# A minibinder against formamidase

A tryptophan on a loop of the target, formamidase, is the landmark of this site, which otherwise consists largely of β-strands and their connecting loops. The starting minibinder has 74 residues and pairs its backbone with several of those strands.

Target sequence: MAPLTPRLVVPIDVKKKPWEQEVPLHNRWHPDIPPVADVTQGELFRVEMVDATGGQVRDDDSADDIKSLDFAAPHYLSGPLRVVDAEGVPASPGDLLAVEICNLGPLPGDEWGYTGIFEREHGGGFLTDHFPSARKAIWYFEGIYAYSP

Starting binder: MVRVPVFRPRRRVIEVSANDEGEDVDDGVVIVVSAFPEPDGSITIMLQASFPVDDDGDDLIEAPMWLEVKVRKL

Predicted structure:
């Protein structure tokens, strides 16, 4: 039976921080992190995700938020999603999975994105550098296009 | 005003096995799927996506996104 709408397995509220989400987000995998949901082979499901910085960047023309990024916090991932068959039997680590992306788009509500451009300056190491010459471009989504004023 | 295409309809299939990741990069999206072996003998996937600004993929548009996905064992 085909669903009328895909099951939403990882919901994201763009108004909340990554740690405030109903389904937990993680910025890495670890064996102690349990799967957040099961997905059934052949099921069409919906997965939502945060941007790469985990919502640290504002919709404005100031690059101060880019300069002050907390690099220990970003790269939140959606999942882990455990793959099962119709009887609930899990697939095994030795299996090859085909993951089909059937459709995609920006999250509704605040349909915008950003491009951050970072320039390094003398005086810091790689991991502790600030980006004093950072720049930001704001993009707005319409249809299959993004626009930057 | 600058205008770029960020979504073009096509089917995308990423093949991945445990401890590996697959990537689909095209002229409208970058999608990365990672697969992990779980202690209970199962396999999980984790997903991440962004939009490239141009064909080179040097600059990305970062935004919260949604995906509609199917997965199957080959």
């Amino acid at each position: 039976m085909a669903p009328l709408t895909p099951r939403l397995v990882v919901p994201i509220d763009v108004k909340k921080k990554p740690w405030e989400q109903e389904v937990p987000l993680h910025n890495r995998w670890h064996p102690d992190i349990p799967p957040v949901a099961d997905v059934t082979q052949g099921e069409l499901f919906r997965v939502e995700m945060v941007d790469a910085t985990g919502g640290q960047v504002r919709d404005d023309d100031s690059a101060d938020d880019i300069k002050s990024l907390d690099f220990a916090a970003p790269h939140y991932l959606s999942g882990p999603l455990r793959v099962v068959d119709a009887e609930g039997v899990p697939a095994s680590p030795g299996d090859l999975l085909a993951v089909e992306i059937c459709n995609l788009g920006p999250l509704p509500g605040d349909e915008w994105g950003y491009t951050g451009i970072f320039e390094r300056e003398h005086g810091g190491g790689f991991l502790t550098d600030h980006f004093p010459s950072a720049r930001k471009a704001i993009w707005y989504f319409e249809g299959i296009y993004a626009y930057s004023p | 005003m600058v205008r770029v295409p960020v979504f073009r309809p096509r089917r995308r299939v990423i093949e991945v096995s445990a401890n590996d990741e697959g990537e689909d990069v095209d002229d409208g999206v970058v999608i990365v799927v990672s697969a992990f072996p779980e202690p209970d003998g199962s396999i999980t996937i984790m997903l991440q996506a962004s939009f490239p600004v141009d064909d080179d993929g040097d600059d990305l548009i970062e935004a919260p996104m949604w995906l509609e996905v199917k997965v199957r064992k080959l």

Every structure here is a model, and every verdict on binding is computed from it rather than measured. All substitutions are in the binder. Each mutant is compared with the parent sequence, the best design so far, and its substitutions carry forward only where stated.

## p.Arg3Ser + p.Phe36Tyr

This mutant is predicted to leave stability unchanged. Binder Arg3 lies against target Tyr145 and Tyr147, which serine only grazes. Tyr36 keeps the phenylalanine's contact with the landmark, target Trp29, so the added hydroxyl appears tolerated.

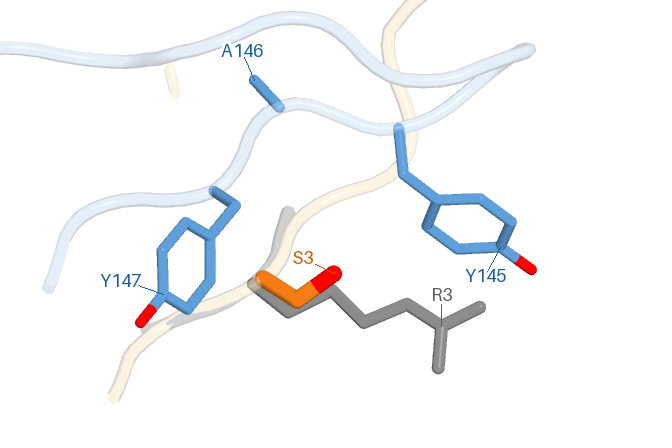
At p.Arg3Ser, the old side chain is gray, the new one orange, and target Tyr145, Ala146 and Tyr147 blue. Throughout, dashed lines are the polar contacts of just the one model drawn; only those that persist from model to model count as bonds in the text.

## p.Val2Ser + p.Val4Trp

The computed effect is neutral. Both first-strand positions still touch target Trp139 and keep their backbone hydrogen bonds, to target Ser148 and Ala146 respectively. Backbone pairing may explain why such different side chains serve.

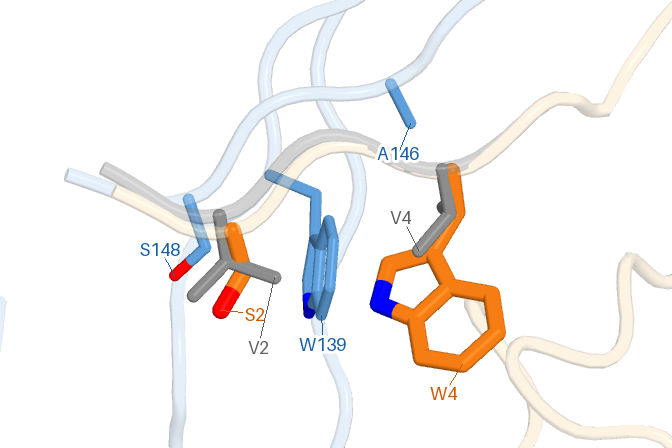
The p.Val2Ser + p.Val4Trp pair is shown with target Trp139, Ala146 and Ser148.

## p.Gln48Phe + p.Leu67Asp

No change in stability is predicted. Binder residue 48 moves from target Leu77 to Ala52. Asp67 retains the backbone bond to target Val47 and contact with Met49, but loses Ile101 and Leu104. A charge among these nonpolar residues would normally be costly, and the contacts do not explain its tolerance.

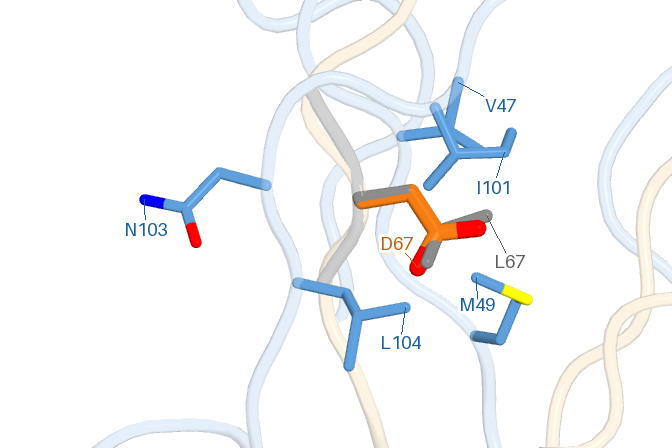
Target Val47, Met49, Ile101 and Leu104 appear around p.Leu67Asp.

## p.Ile14Leu + p.Phe51Tyr

Together these are computed to be neutral. Binder residue 14 keeps its backbone bond to target Val99. Tyr51 adds target Gly105 and Pro106 to the ring's contacts with Leu104 and Phe141, but binder Phe7 loses its backbone bond to target Ile144, possibly offsetting the gain.

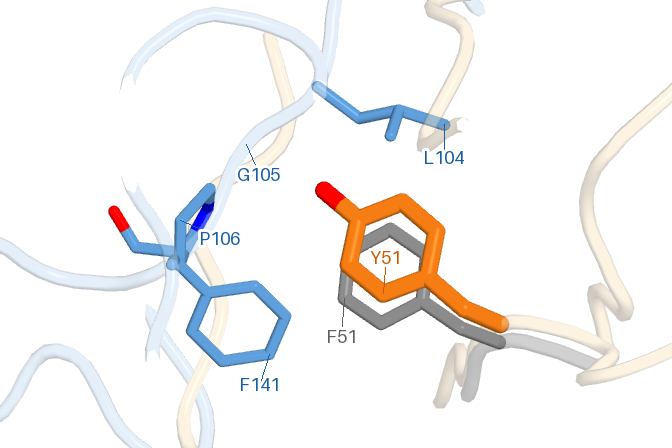
The p.Phe51Tyr substitution is drawn with target Leu104, Gly105, Pro106 and Phe141.

## p.Phe36Lys + p.Lys73Arg

Predicted stability stays about level. Binder Lys36 still rests against target Trp29, plausibly using its methylene chain in place of the ring. Arg73 preserves the positive charge, the salt bridge to target Asp95 and the hydrogen bond to Gln41.

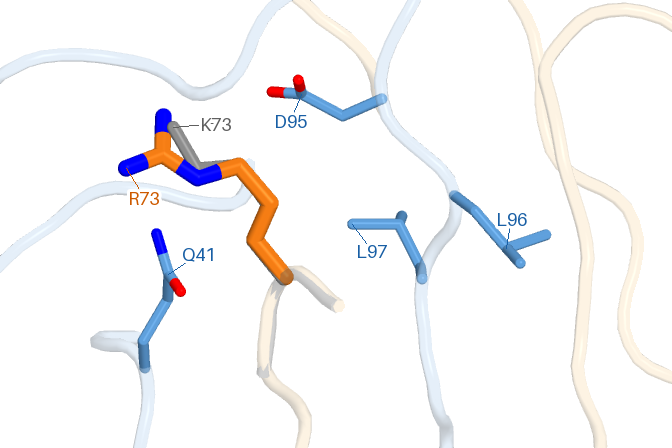
Target Gln41, Asp95, Leu96 and Leu97 accompany p.Lys73Arg.

## p.Val6Leu + p.Leu60Tyr

This pair is computed to be neither favorable nor unfavorable. The longer binder Leu6 adds side-chain contact with target Pro106 and Ile144, while neighboring Phe7 loses its backbone bond. Binder residue 60 bonds to target Thr115 through its backbone, which tyrosine does equally well.

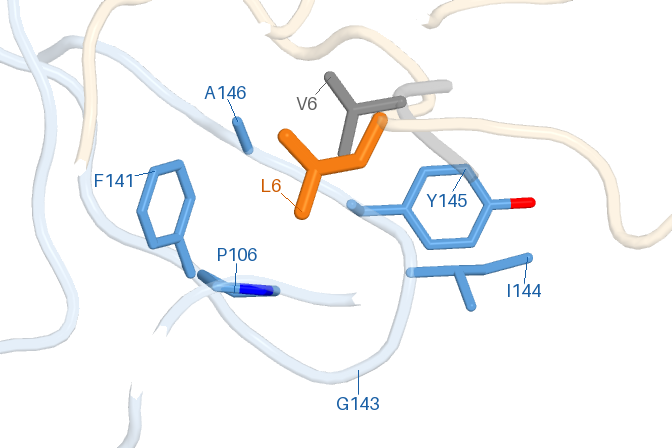
The view of p.Val6Leu includes target Pro106, Phe141, Ile144 and Tyr145.

## p.Val33Glu + p.Val69Ser

The mutant is predicted to destabilize the complex. Binder Glu33 leaves target Val99 for Leu77. Ser69 stays paired with target Phe45 and gains a hydrogen bond to the Glu100 backbone, but loses Ile101. Polar groups probably suit this greasy region poorly, though either substitution could be responsible.

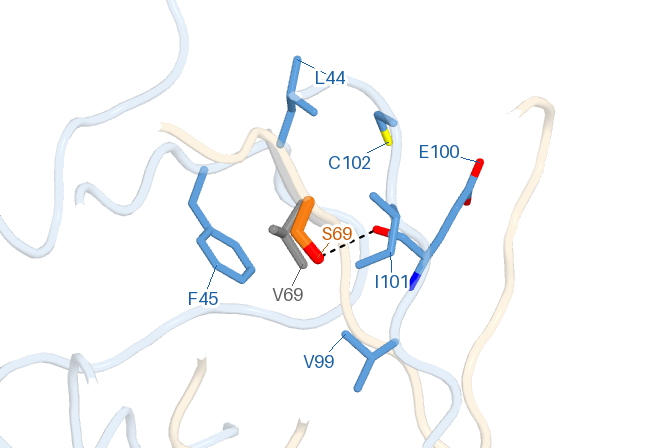
Here p.Val69Ser is shown with target Phe45, Val99, Glu100 and Ile101.

## p.Leu47Phe + p.Glu68Asp

The mutant is predicted to stabilize the complex, and it becomes the parent sequence. Binder Leu47 offers only a backbone bond to target Ser78; phenylalanine keeps it and reaches target Val47, Met49, Leu81 and Val99, apparently filling hydrophobic space. On the binder's last strand, the shorter Asp68 trades side-chain contact with target Pro6 and Asn103 for a salt bridge to Arg46. Either or both could supply the gain.

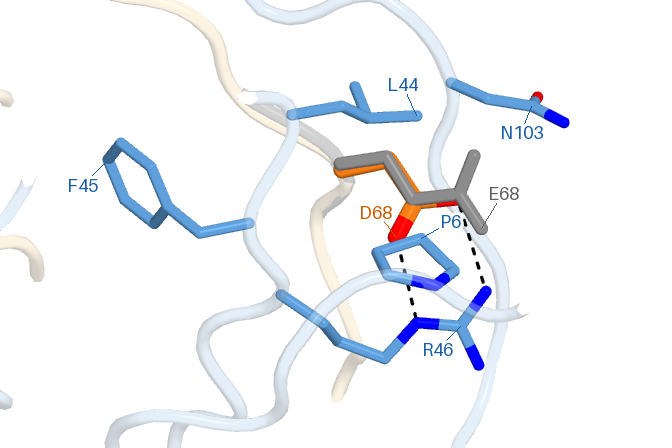
Target Pro6, Leu44, Arg46 and Asn103 are drawn around p.Glu68Asp.

## p.Met1Asp + p.Val2Ser + p.Phe7Ile + p.Leu74Gln

These are computed to make no appreciable difference. Binder Asp1 lets go of target Tyr147, and Ser2 only skims Trp139. Ile7 keeps target Leu104 and Ile144 but loses Gly105, Pro106 and Phe141. Gln74 retains the leucine's contacts with target Leu96 and Ala98. The binder's termini seem undemanding.

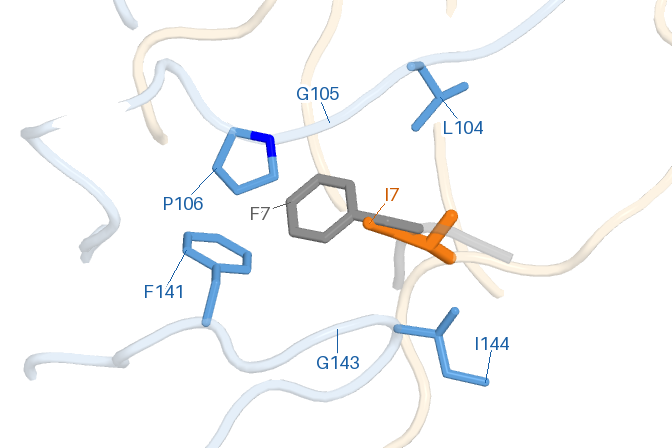
The p.Phe7Ile substitution appears with target Leu104, Pro106, Phe141 and Ile144.

## p.Phe7Leu + p.Glu62Asp

A neutral result is predicted. Binder Leu7 preserves the ring's contacts except target Leu104. Asp62 gains hydrogen bonds to target Tyr114 and the Ala52 backbone, but sits near target Asp51, where charge repulsion may cancel the benefit.

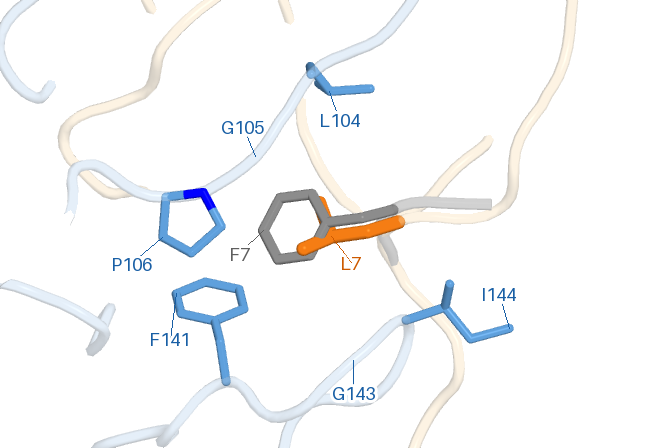
Target Gly105, Pro106, Phe141 and Ile144 surround p.Phe7Leu.

## p.Arg11Thr + p.Glu38Asp

Computed stability hardly moves. Binder Thr11 sits against target Glu100, which the arginine only brushes in this parent. The shorter Asp38 gives up the hydrogen bond to target Trp29 and touches Pro35, suggesting that the bond is dispensable.

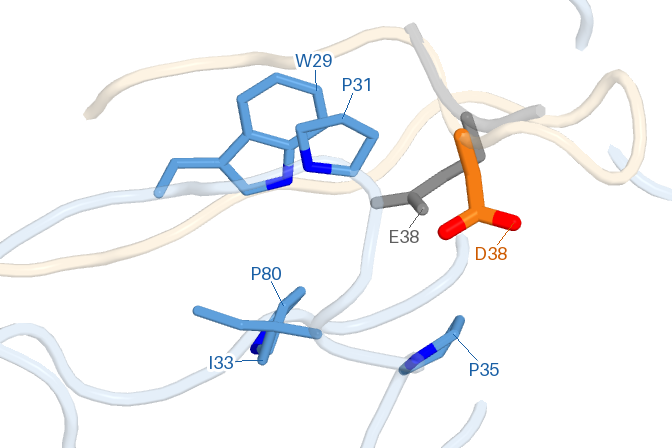
The view of p.Glu38Asp shows target Trp29, Pro31, Ile33 and Pro35.

## p.Ile43Leu + p.Asp58His + p.Met65Phe + p.Asp68Glu

The combination is predicted to be neutral. Binder Leu43 keeps the isoleucine's contacts, including target Pro93 and Leu97, and adds Asp95. His58 stays against target Ile117, while Phe65 retains only its backbone bond to target Met49. Restoring Glu68 removes the salt bridge to target Arg46, so that bridge appears nonessential, unless the other substitutions compensate.

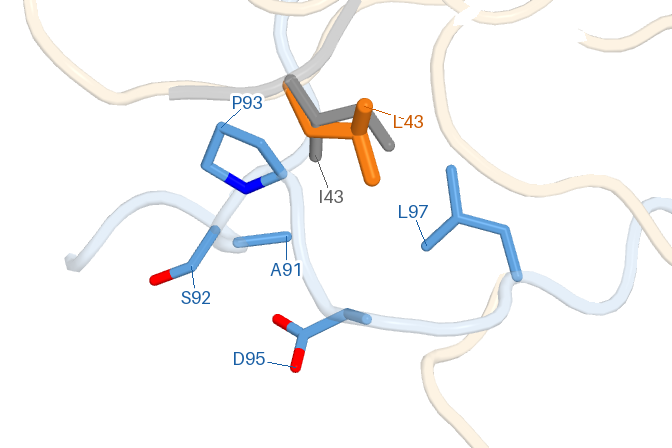
Target Ala91, Ser92, Pro93, Asp95 and Leu97 frame p.Ile43Leu.

## p.Met1Gly + p.Met46Ser + p.Pro64Asn + p.Arg72Leu

This set is computed to be favorable and carries forward as the new parent sequence. In a binder loop, Asn64 gives up the proline's contact with target Val14 but hydrogen-bonds to Asp110 and the Asp51 backbone. Unlike proline, it can donate hydrogen bonds, which plausibly suits this acidic patch. Binder Leu72 adds contact with target Gln41, Gly1 loses Tyr147, and Ser46 keeps only Leu77 from the methionine's broad footprint. No substitution is isolated as the cause.

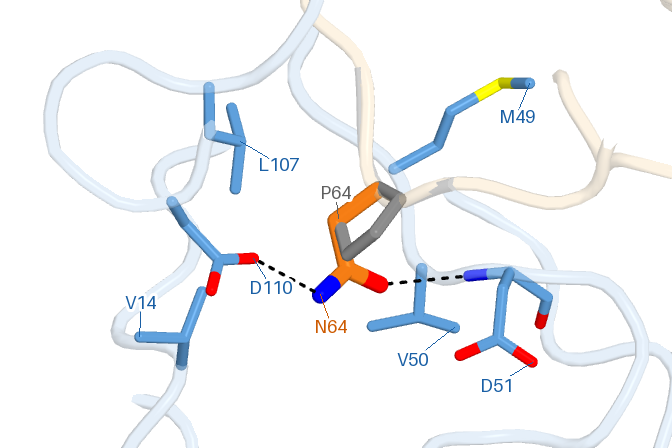
The p.Pro64Asn substitution is drawn with target Val14, Asp51, Leu107 and Asp110.

## p.Phe7Ala + p.Val16Ile + p.Gly41Lys + p.Asp59Gln

The computed effect is unfavorable. Binder Ala7 merely grazes target Leu104, losing the ring's other contacts and the backbone bond to Ile144. Ile16 stays paired with target Leu97, and binder residues 41 and 59 remain marginal. Since isoleucine and leucine are tolerated at position 7, lost hydrophobic bulk is a likely but unproven cause.

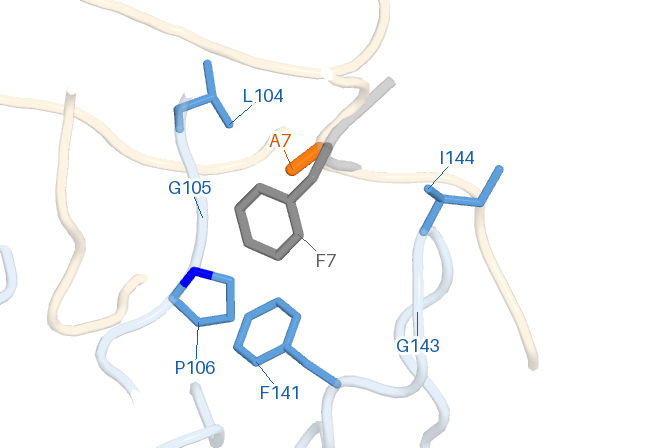
Target Leu104, Pro106, Phe141 and Ile144 are shown beside p.Phe7Ala.

## p.Ser46Gly + p.Gln48Thr

Stability is predicted to match the parent's. Binder Gly46 all but loses target Leu77, while Thr48 keeps that contact and Phe36 gains it. Position 46 seems to need little side chain.

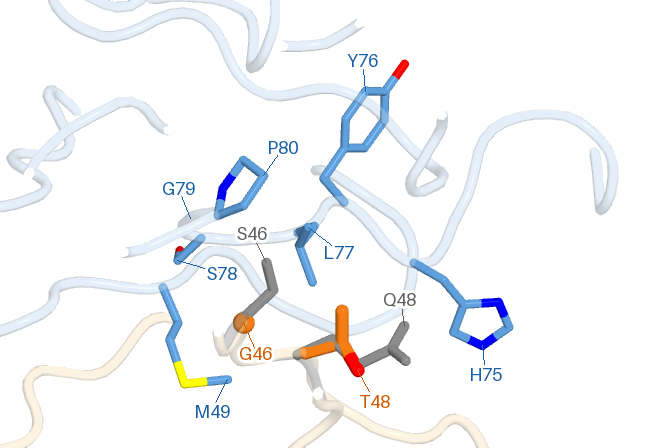
The p.Ser46Gly + p.Gln48Thr pair appears with target Tyr76, Leu77, Ser78 and Gly79.

## p.Phe51Tyr + p.Val69Leu

These substitutions are predicted to destabilize the complex. Binder residue 51 shifts from target Ala52, Phe71, Pro74 and His75 to Leu104 and Phe141. Leu69 adds target Val47 and Ile101, while binder Ile45 loses target Val99. Tyr51 is tolerated in an earlier parent, so crowding by leucine is a reasonable suspicion, though the contacts do not establish it.

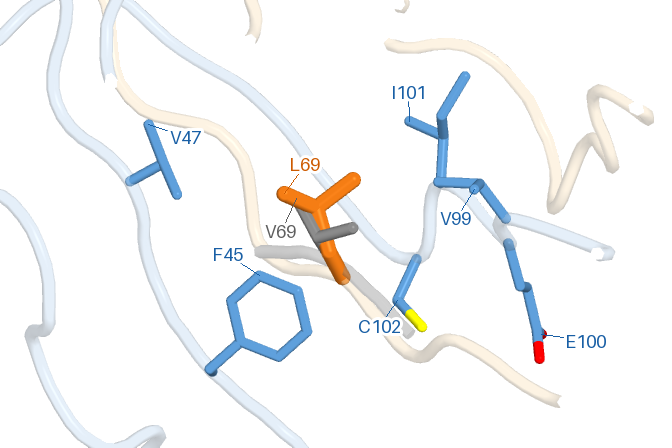
Target Phe45, Val47, Val99 and Ile101 are drawn around p.Val69Leu.

## p.Phe36Leu + p.Ile43Glu + p.Phe47Leu + p.Val69Lys

This mutant is computed to be strongly unfavorable. Its modeled placement is too uncertain to assign contacts. In the parent, binder Phe36 touches target Trp29, Ile43 touches Pro93 and Leu97, Phe47 touches Val47 and Val99, and Val69 touches Phe45. Putting charges at two of these nonpolar sites while removing both rings could undermine the interface, but the effects cannot be separated.

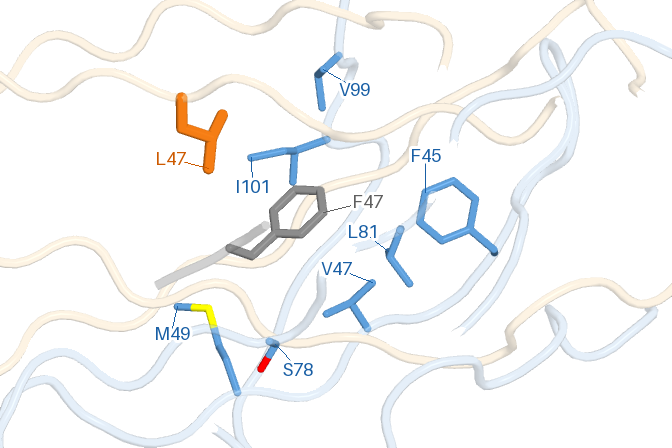
With the mutant laid onto the parent's pose, p.Phe47Leu is shown beside target Val47, Met49, Leu81 and Val99.

## p.Thr44Val + p.Phe51Glu

The pair is predicted to stabilize the complex and is retained. Binder Val44 touches the same target residues as threonine: Pro35, Pro80, Leu81 and Arg82. A methyl in place of the hydroxyl may better suit this largely nonpolar surface. Glu51 abandons the ring's contacts and only skims target His75, while binder Asp55 gains a salt bridge to target Arg120, perhaps through loop rearrangement. Their separate contributions are unknown.

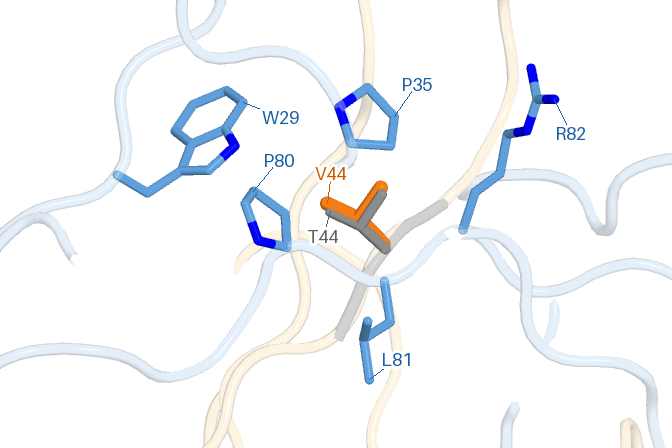
Target Pro35, Pro80, Leu81 and Arg82 accompany p.Thr44Val.

## The resulting design

The best design carries p.Met1Gly + p.Thr44Val + p.Met46Ser + p.Leu47Phe + p.Phe51Glu + p.Pro64Asn + p.Glu68Asp + p.Arg72Leu. It is predicted to form a far more stable complex than the starting binder, with a confidently modeled interface.

Final binder: GVRVPVFRPRRRVIEVSANDEGEDVDDGVVIVVSAFPEPDGSIVISFQASEPVDDDGDDLIEANMWLDVKVLKL

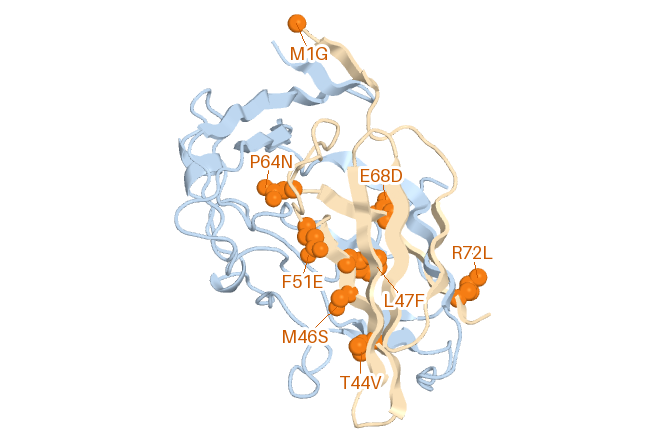
The whole complex shows the target in pale blue, the binder in pale orange, and side chains that differ from the start as orange spheres.

## What this target wants

The predictions favor extensive backbone pairing, especially along binder residues 43–47 and 64–74, supported by nonpolar side chains. Because every mutant combines substitutions, individual preferences remain inferences.

The favored hydrophobic set is Phe47 against target Val47, Met49 and Val99; Val69 against target Phe45; isoleucine or leucine at 43 beside target Pro93 and Leu97; and Val44 beside target Pro80. Position 7 appears to need a sizable hydrophobe near target Leu104 and Ile144. At polar sites, the best model places Asn64 beside target Asp110, Asp68 beside target Arg46, and Asp55 beside target Arg120, although glutamate also appears acceptable at 68.

The predictions argue against alanine at 7, acidic residues at 33 or 43, and serine, leucine or lysine at 69. The binder's termini and positions 46 and 48 appear permissive, and position 51 needs no aromatic ring.